Designing a minibinder against a Tuberaceae DUF7492 protein

The target is a DUF7492 domain-containing protein from the truffle family, Tuberaceae, and the sequence here may be just one domain of it.

Target sequence: MHFNFINTAALLLALHAGSAVSHSWIELLEAVGPGTKGYMRSWTGRDATTDTRMTYRIEGPDWESKPICKETQQARANPPNFPHLKASRKQKVAGYYLENGHVSLPPAGNGFTGVTYWFGTNNADPKLPLREVRAWTADGKGGNKQGKLLATAPFDDGKCSQPNDSPVSKARGVGRTGVEKPCRSEFEIPTDDLKPGDVYTVYWVWDFSWHFGKDKPRVEEWYTACMDIEII

The site is mostly loops, including the stretches around Gly111, Asp156 and His211. Strands contribute Val115, Tyr117 and Thr152 to Pro154, while Val168 and Arg172 lie in helical segments. The binder has 73 residues and faces this surface with its second and third helices and nearby loops.

Starting binder: MVEDLTPEEKKEYEKHKKEFDKLYKELREILKDDPRADPIKLYVDLVAEMLKENLEYAYYVEIFKEIIKKLKE

Here is the predicted structure of the unmutated complex.
């Protein structure tokens, strides 16, 4: 008895690759100008399992108390093929993520794509609650004063889209058959208290929470990605 | 950029930009007195800034209309 295991595997991959609800993560860090590349913690490349492996969805009544990093991202660890970024102080860095339908095919009745933040610290605690990290400010004096807000931007960078038939995807030059365009967000590595050899830990935080109206409860939904930059 | 548009495309752009500006002003007014609206206000302000570069006002006109509708419910 010979089975069509190749056909079964292709069908299953096609079903998983079909417009399922996907989340987001940081696929690449790039030093703007030099083009030096680095990766988030535990990155092994993009494949059909990436969403499951990399996504950290923070929700529910205890959302603020959840650690800032996914369990698999709580230690500084990068595979040899996907090293952390090496960059100088003041270097502008671009992070890349996928919109995964949240811009081009938003859930019915929810056009809020969310806000993204870059936070950074030279004194990392990967189990620090989201409550503490999100209170950080650009001057380093907010919250528990252990880190800084580096940048704030909309999740929709105005250029990104997955391939699909939506008006947004077509307007951005992707459409059903085009090449996916990742979203891009920039931050700058600070100068304070950093020297060559230090490791600067960076958190990408996506607030995808929503509610409307005074009497409607907020639906908390946050995503984070944790990464390290070696200062050179 | 706007200067790269045909005359018809420029007319359509100006129509949608004008409509967006009206909706954005309305949203800022609705949100000014609601203390729980700060995340929404941050979002709409960030989007308005991004739109200066990508010019996709037609898309966000529809999004802002939906937000206004939900805020009035």
């Amino acid at each position: 008895m010979h089975f069509n295991f190749i056909n079964t595997a292709a069908l299953l991959l096609a079903l998983h690759a079909g417009s399922a609800v996907s989340h987001s993560w940081i696929e690449l860090l790039e030093a703007v100008g030099p083009g030096t590349k680095g990766y988030m913690r535990s990155w092994t490349g993009r494949d059909a399992t990436t969403d499951t492996r990399m996504t950290y969805r923070i929700e529910g009544p205890d959302w603020e108390s959840k650690p800032i990093c996914k369990e698999t991202q709580q230690a500084r660890a990068n595979p040899p093929n996907f090293p952390h970024l090496k960059a100088s102080r003041k270097q502008k860095v671009a992070g890349y993520y996928l919109e995964n339908g949240h811009v081009s095919l938003p859930p019915a009745g929810n056009g809020f794509t969310g806000v993204t933040y870059w936070f950074g610290t030279n004194n990392a605690d990967p189990k620090l609650p989201l409550r503490e990290v999100r209170a950080w400010t650009a001057d380093g004096k907010g919250g528990n004063k252990q880190g800084k807000l580096l940048a704030t931007a909309p999740f929709d960078d105005g250029k990104c889209s997955q391939p699909n038939d939506s008006p947004v995807s077509k307007a951005r030059g992707v459409g059903r058959t085009g090449v996916e365009k990742p979203c891009r967000s920039e931050f700058e590595i600070p100068t304070d208290d950093l020297k060559p050899g230090d490791v600067y830990t960076v958190y990408w935080v996506w607030d995808f929470s929503w509610h409307f109206g005074k009497d409607k409860p907020r639906v908390e939904e946050w995503y984070t990605a944790c990464m390290d930059i070696e200062i050179i | 950029m706007v200067e790269d548009l045909t005359p018809e495309e420029k007319k359509e752009y100006e129509k949608h930009k004008k409509e967006f500006d009206k909706l954005y002003k309305e949203l800022r007014e609705i949100l000014k007195d609601d203390p729980r609206a700060d995340p929404i206000k941050l979002y709409v302000d960030l989007v308005a800034e991004m739109l200066k570069e990508n010019l996709e006002y037609a898309y966000y006109v529809e999004i802002f209309k939906e937000i206004i509708k939900k805020l009035k419910e």

All structures here are computed, and the effect of each mutation is inferred from those predictions rather than measured. Mutations always refer to the binder, and each variant is compared with the working design, the best one so far.

The first variant combines E56D and E66M, and predicted affinity rises. In the binder's third helix, Glu66 only grazes the target's Gly109, whereas methionine settles against it. Glycine leaves the backbone exposed, which may suit a flexible, uncharged neighbor. The binder's Ile67 also gains contact with the target's Gly111. The shorter Asp56, in a loop, loses the salt bridge to the target's Arg172 in this model, though it appears in later ones. Neither mutation can be credited alone, and both enter the working design.

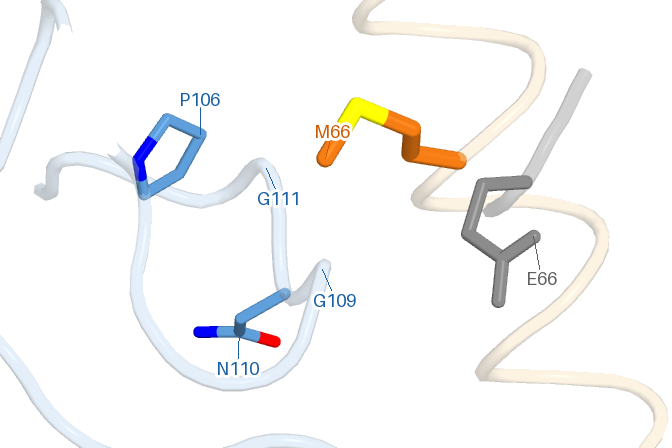
E66M beside target Pro106, Gly109, Asn110 and Gly111, with the old side chain in gray, the new one in orange and the target in blue. In every panel, a dashed line is a polar contact in that particular model; the text follows the consensus of the predictions, so the two can differ.

With L42M and Y43F, both in the second helix, predicted affinity falls sharply. Tyr43 hydrogen-bonds to the target's Thr113 and the backbone of Gly111. Phenylalanine keeps a ring against Phe112 and Val115 but has no hydroxyl to make those bonds. Met42 still touches the target's Tyr117 but gives up Val115. The missing hydroxyl is a plausible cause, although position 42 may contribute.

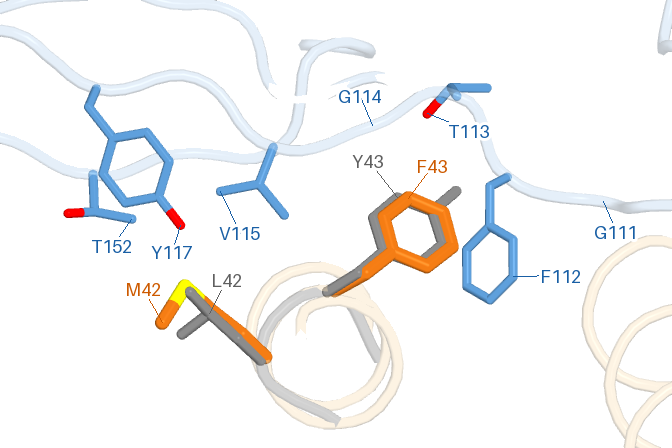
Y43F and L42M with target Gly111 through Val115, Tyr117 and Thr152.

Next come I63Q and K70R in the third helix, and predicted affinity rises. Gln63 lies against the target's Gly111, as isoleucine does. Where Lys70 only brushes the target, arginine hydrogen-bonds to Asn110 and rests on Phe212, contacts that suit its broad, flat guanidinium group. These may outweigh the contact lost between binder Leu42 and target Val115, though glutamine could also be helping. Both mutations are carried forward.

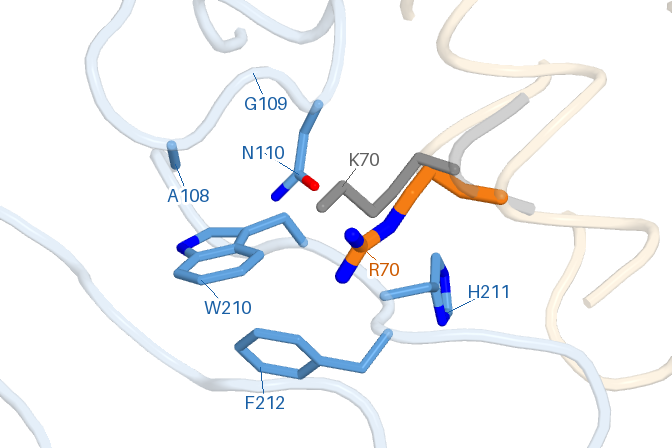
K70R near target Ala108 through Asn110 and Trp210 through Phe212.

Pairing L46S with Y59F brings a steep fall in predicted affinity, and the binder can no longer be placed reliably. In the working design, second-helix Leu46 covers the target's Val115, Thr152, Ala153 and Pro154, while third-helix Tyr59 touches Val168 and hydrogen-bonds to the backbone of Val103. Serine is probably too small and polar for that largely nonpolar strand surface, and phenylalanine cannot make the hydrogen bond. Either loss could matter.

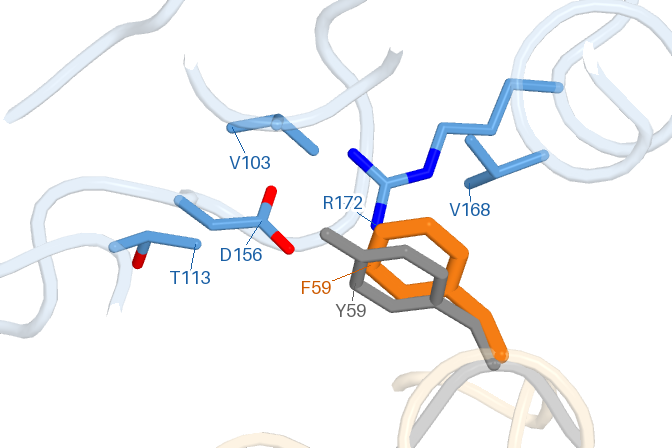
Y59F, laid onto the earlier design's pose, with target Val103, Thr113, Asp156, Val168 and Arg172.

For N54D with Y60M, predicted affinity falls a long way. Asp54, in the second helix, trades contact with the target's Gly158 for a salt bridge to Lys159. In the third helix, Met60 touches the target's Asp156 but cannot replace tyrosine's hydrogen bond to it. Contacts shift elsewhere too, with binder Tyr43 losing its bond to the Thr113 backbone. A new salt bridge does not guarantee a gain, perhaps because an exposed ion pair competes with water.

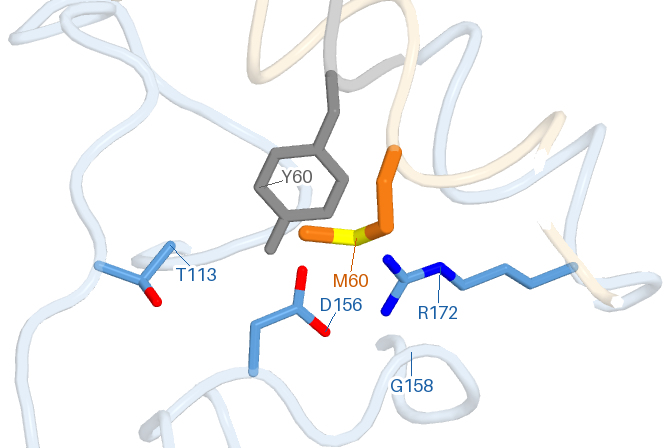
Y60M among target Thr113, Asp156, Gly158 and Arg172.

The variant carrying R36N and Y43Q shows a large fall in predicted affinity. Arg36, in the loop before the second helix, lies along the target's His211 and Lys214 and hydrogen-bonds to the backbone of that loop; asparagine makes no lasting contact. Gln43 still touches the target's Phe112, Gly114 and Val115 but makes none of tyrosine's hydrogen bonds. A polar group alone seems insufficient here, presumably because it must also be held in the right place.

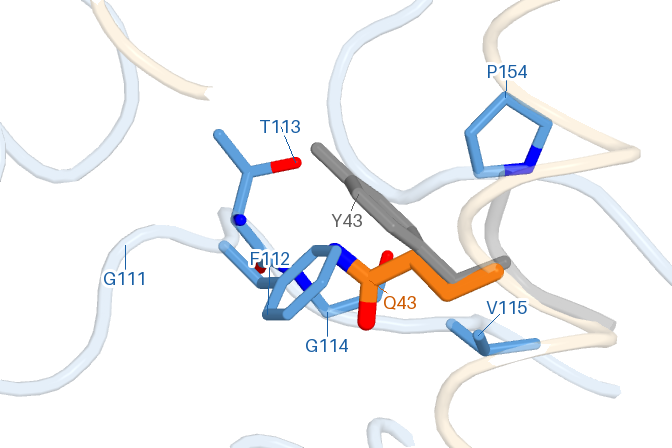
Y43Q against target Gly111 through Val115 and Pro154.

When Y43N accompanies L46K, predicted affinity falls heavily, and no dependable binding arrangement emerges. Asparagine is much shorter than the tyrosine that reaches the target's Gly111 and Thr113, and lysine brings a charge to the surface around Val115 and Pro154 that leucine covers. Disturbing adjacent turns of the second helix probably removes much of its grip.

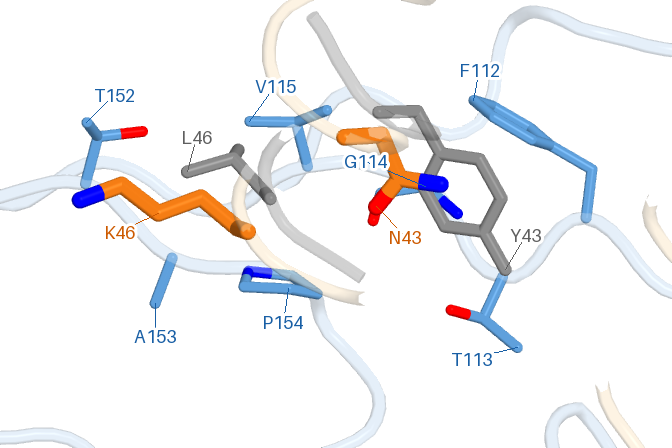
Y43N and L46K with target Phe112 through Val115 and Thr152 through Pro154.

Y43L with M66L makes predicted affinity fall substantially. Leu43 retains contact with the target's Phe112, Gly114 and Val115 but loses the hydrogen bonds to Gly111 and Thr113. Leu66 touches the target's Pro107 in place of methionine's Gly109 and Gly111. Aromatic, polar and aliphatic replacements for Tyr43 have now all fared poorly. Each comes with another mutation, but the pattern suggests that ring and hydroxyl are needed together.

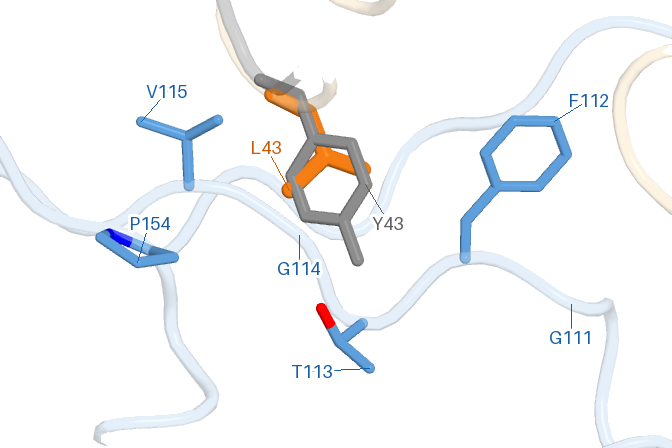
Y43L beside target Gly111 through Val115 and Pro154.

The combination of L42Y and L46Y sends predicted affinity far down, leaving the binder's position uncertain. In the working design, Leu42 meets the target's Tyr117, and Leu46 sits on the strands around Val115 and Ala153. Bulky, rigid rings may not fit where these leucines lie between helix and strands.

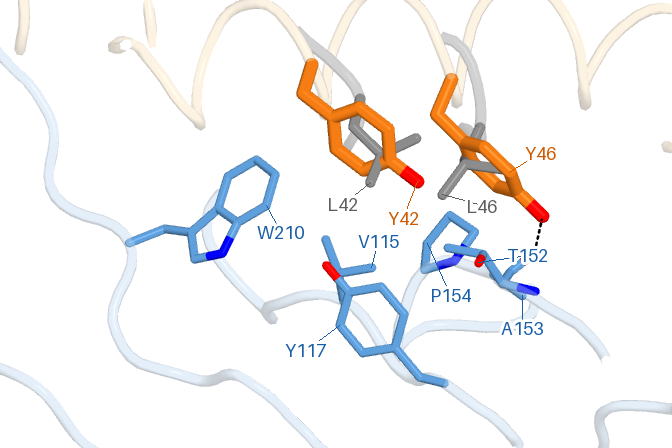
L46Y and L42Y with target Val115, Tyr117, Thr152 through Pro154 and Trp210.

With I40F and L46Q, predicted affinity again falls greatly, and the modelled complex is too uncertain to interpret. Ile40, early in the second helix, normally leans on the target's His211, where phenylalanine may be too bulky. Glutamine at 46 puts a polar amide on the strand surface in place of leucine's hydrocarbon.

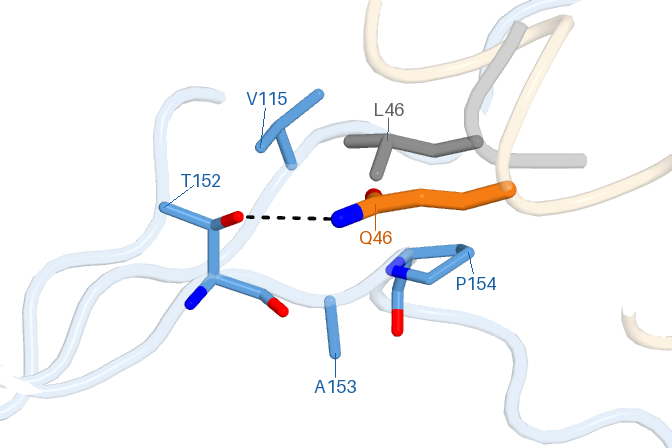
L46Q over target Val115, Thr152, Ala153 and Pro154.

Testing L46E alongside Y59H gives a severe fall in predicted affinity, with no trustworthy placement on the target. Burying glutamate against Val115 and Pro154 would mean stripping water from a charge, which is costly. Histidine is shorter than tyrosine and may not reach the target's Val103 backbone. Since both changes at 59 accompany changes at 46, the importance of Tyr59 itself stays unresolved.

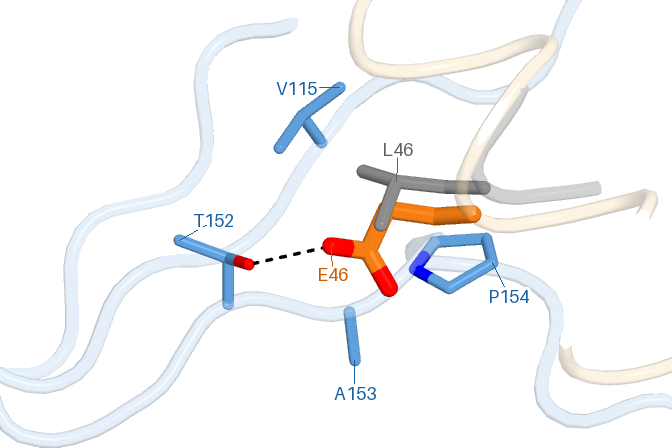
L46E facing target Val115, Thr152, Ala153 and Pro154.

D56F and Y60E together cause predicted affinity to fall markedly, and the binder finds no convincing position. Phenylalanine cannot form the salt bridge that Asp56 makes with the target's Arg172. Glutamate at 60 replaces a hydrogen-bond donor to the target's Asp156 with a like charge, so repulsion is a reasonable suspicion.

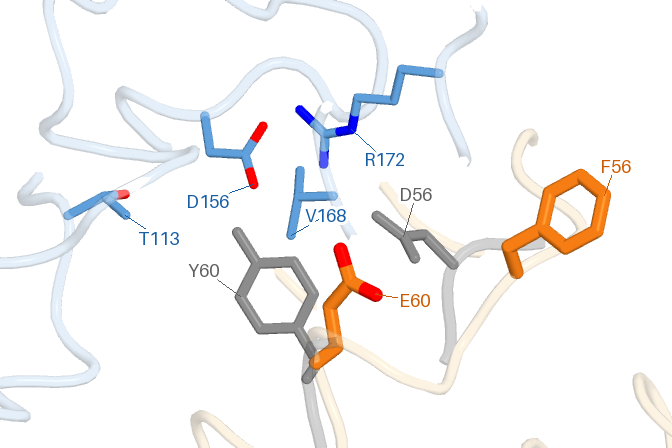
Y60E and D56F near target Thr113, Asp156, Val168 and Arg172.

Toward the binder's C-terminus, I67T with E73F produces a large fall in predicted affinity. Thr67 touches the target's Phe112 instead of Gly111, and binder Gln63 loses Gly111 too. Position 73 hardly reaches the target with either side chain. Threonine is smaller and more polar than isoleucine and may seat the third helix less well, but these modest shifts do not fully explain so large a drop.

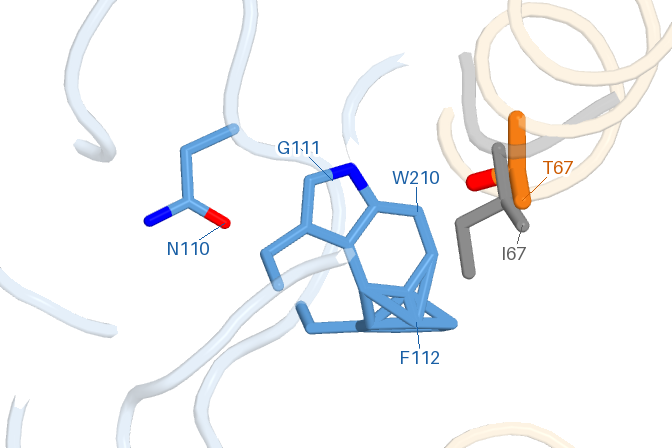
I67T with target Asn110, Gly111, Phe112 and Trp210.

The next variant joins I40M to L46Q, and predicted affinity falls. Met40 keeps the target's His211 and adds Phe112. Gln46 hydrogen-bonds to the target's Thr152 and touches Ala153 and Pro154 but leaves Val115, and binder Asp56 loses its salt bridge. The fall is milder than with I40F and L46Q, and only position 40 differs, so flexible methionine appears better tolerated than phenylalanine in this background.

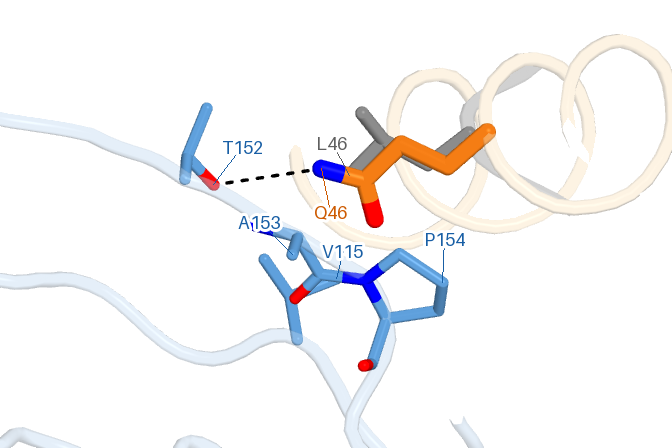
L46Q alongside target Val115, Thr152, Ala153 and Pro154.

With P39N and R70K, predicted affinity rises. At the start of the second helix, Pro39 simply rests on the target's Arg218. Asparagine, whose amide can both donate and accept hydrogen bonds, bonds to Arg218 and the Ser209 backbone and touches Asp207. Restored Lys70 gives up arginine's contacts with the target's Asn110 and Phe212, but touches Gly109 and forms a backbone-to-backbone hydrogen bond with Gly213. The new polar contacts at 39 are an appealing explanation, though not an isolated one. Both mutations join the working design, so arginine at 70 is evidently dispensable here.

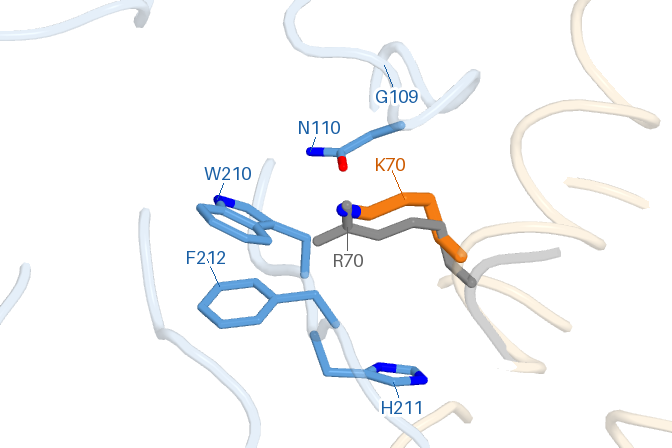
R70K near target Gly109, Asn110 and Trp210 through Phe212.

V47I with L71F leaves predicted affinity essentially unchanged. In the second helix, isoleucine meets the target's Pro154 as valine does. In the third, Phe71 keeps leucine's contact with the target's His211 and adds Gly213. Meanwhile binder Arg36 loses its bond to Gly213, and Leu46 slips off Thr152. Gains and losses may cancel, and neither mutation is kept.

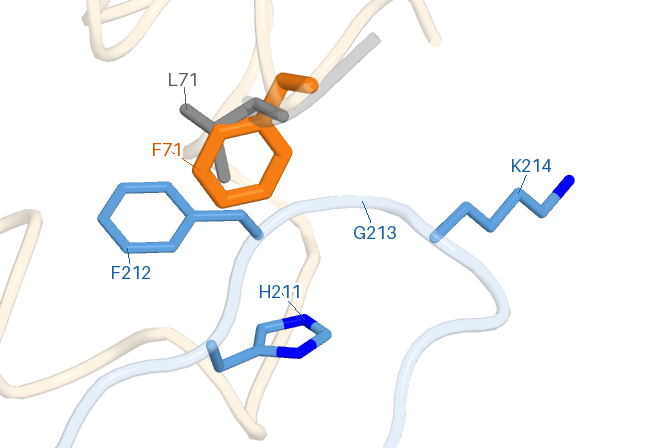
L71F beside target His211, Phe212, Gly213 and Lys214.

For R36D and L42E, predicted affinity holds about level. Asp36 loses arginine's hydrogen bonds to the backbone of the target's Gly213, Lys214 and Lys216, but keeps His211 and touches Arg218. Glu42 gives up the target's Val115 and hydrogen-bonds to Tyr117, while binder Asp34 gains a bond to His211. These polar contacts may compensate, and the result hints that Tyr43 was the greater loss in the earlier R36N and Y43Q variant. The working design stays as it is.

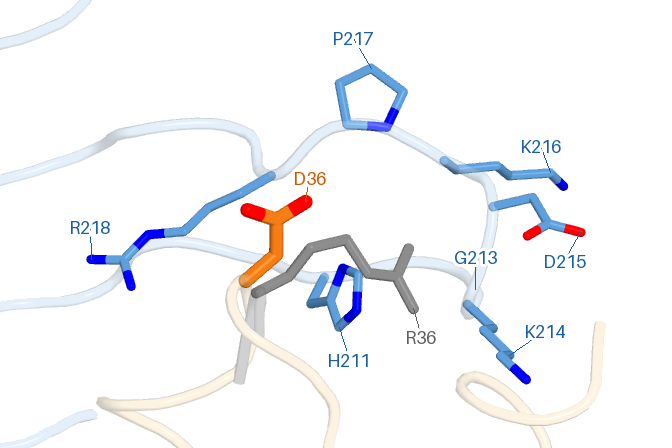
R36D with target His211 and Gly213 through Arg218.

The best design overall carries P39N, E56D, I63Q and E66M, with position 70 back to lysine. Its predicted affinity is far above that of the starting binder, and its interface is modelled with confidence.

Final binder: MVEDLTPEEKKEYEKHKKEFDKLYKELREILKDDPRADNIKLYVDLVAEMLKENLDYAYYVEQFKMIIKKLKE

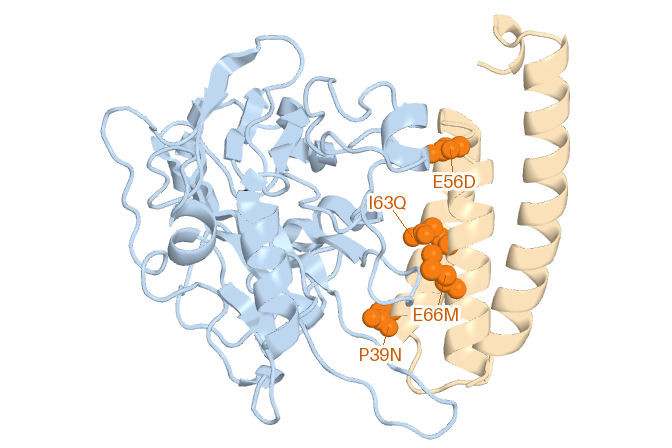
The whole final complex, with the target in pale blue, the binder in pale orange and side chains that differ from the start as orange spheres.

Because the mutations come in pairs, what this target wants is read from patterns. Above all, the predictions favor tyrosine at binder position 43, lying on the target's Phe112 and Val115 and hydrogen-bonding to Thr113, and leucine at 46, covering Thr152 through Pro154. Every variant replacing either fares worse. With less evidence, they favor tyrosines at 59 and 60 to bond with the target's Val103 backbone and Asp156, an acid at 56 facing Arg172, and isoleucines at 40 and 67 against His211 and Gly111.

The predicted gains come with an amide at 39 near the target's Ser209 and Arg218, and with glutamine at 63 and methionine at 66 along its glycine-rich loop. Positions 36, 42, 47, 70 and 71 tolerate at least some change. The predictions argue against losing the ring or hydroxyl at 43, putting polar, charged or bulky aromatic side chains at 46, using phenylalanine at 40, and pointing an acid from 60 toward the target's Asp156.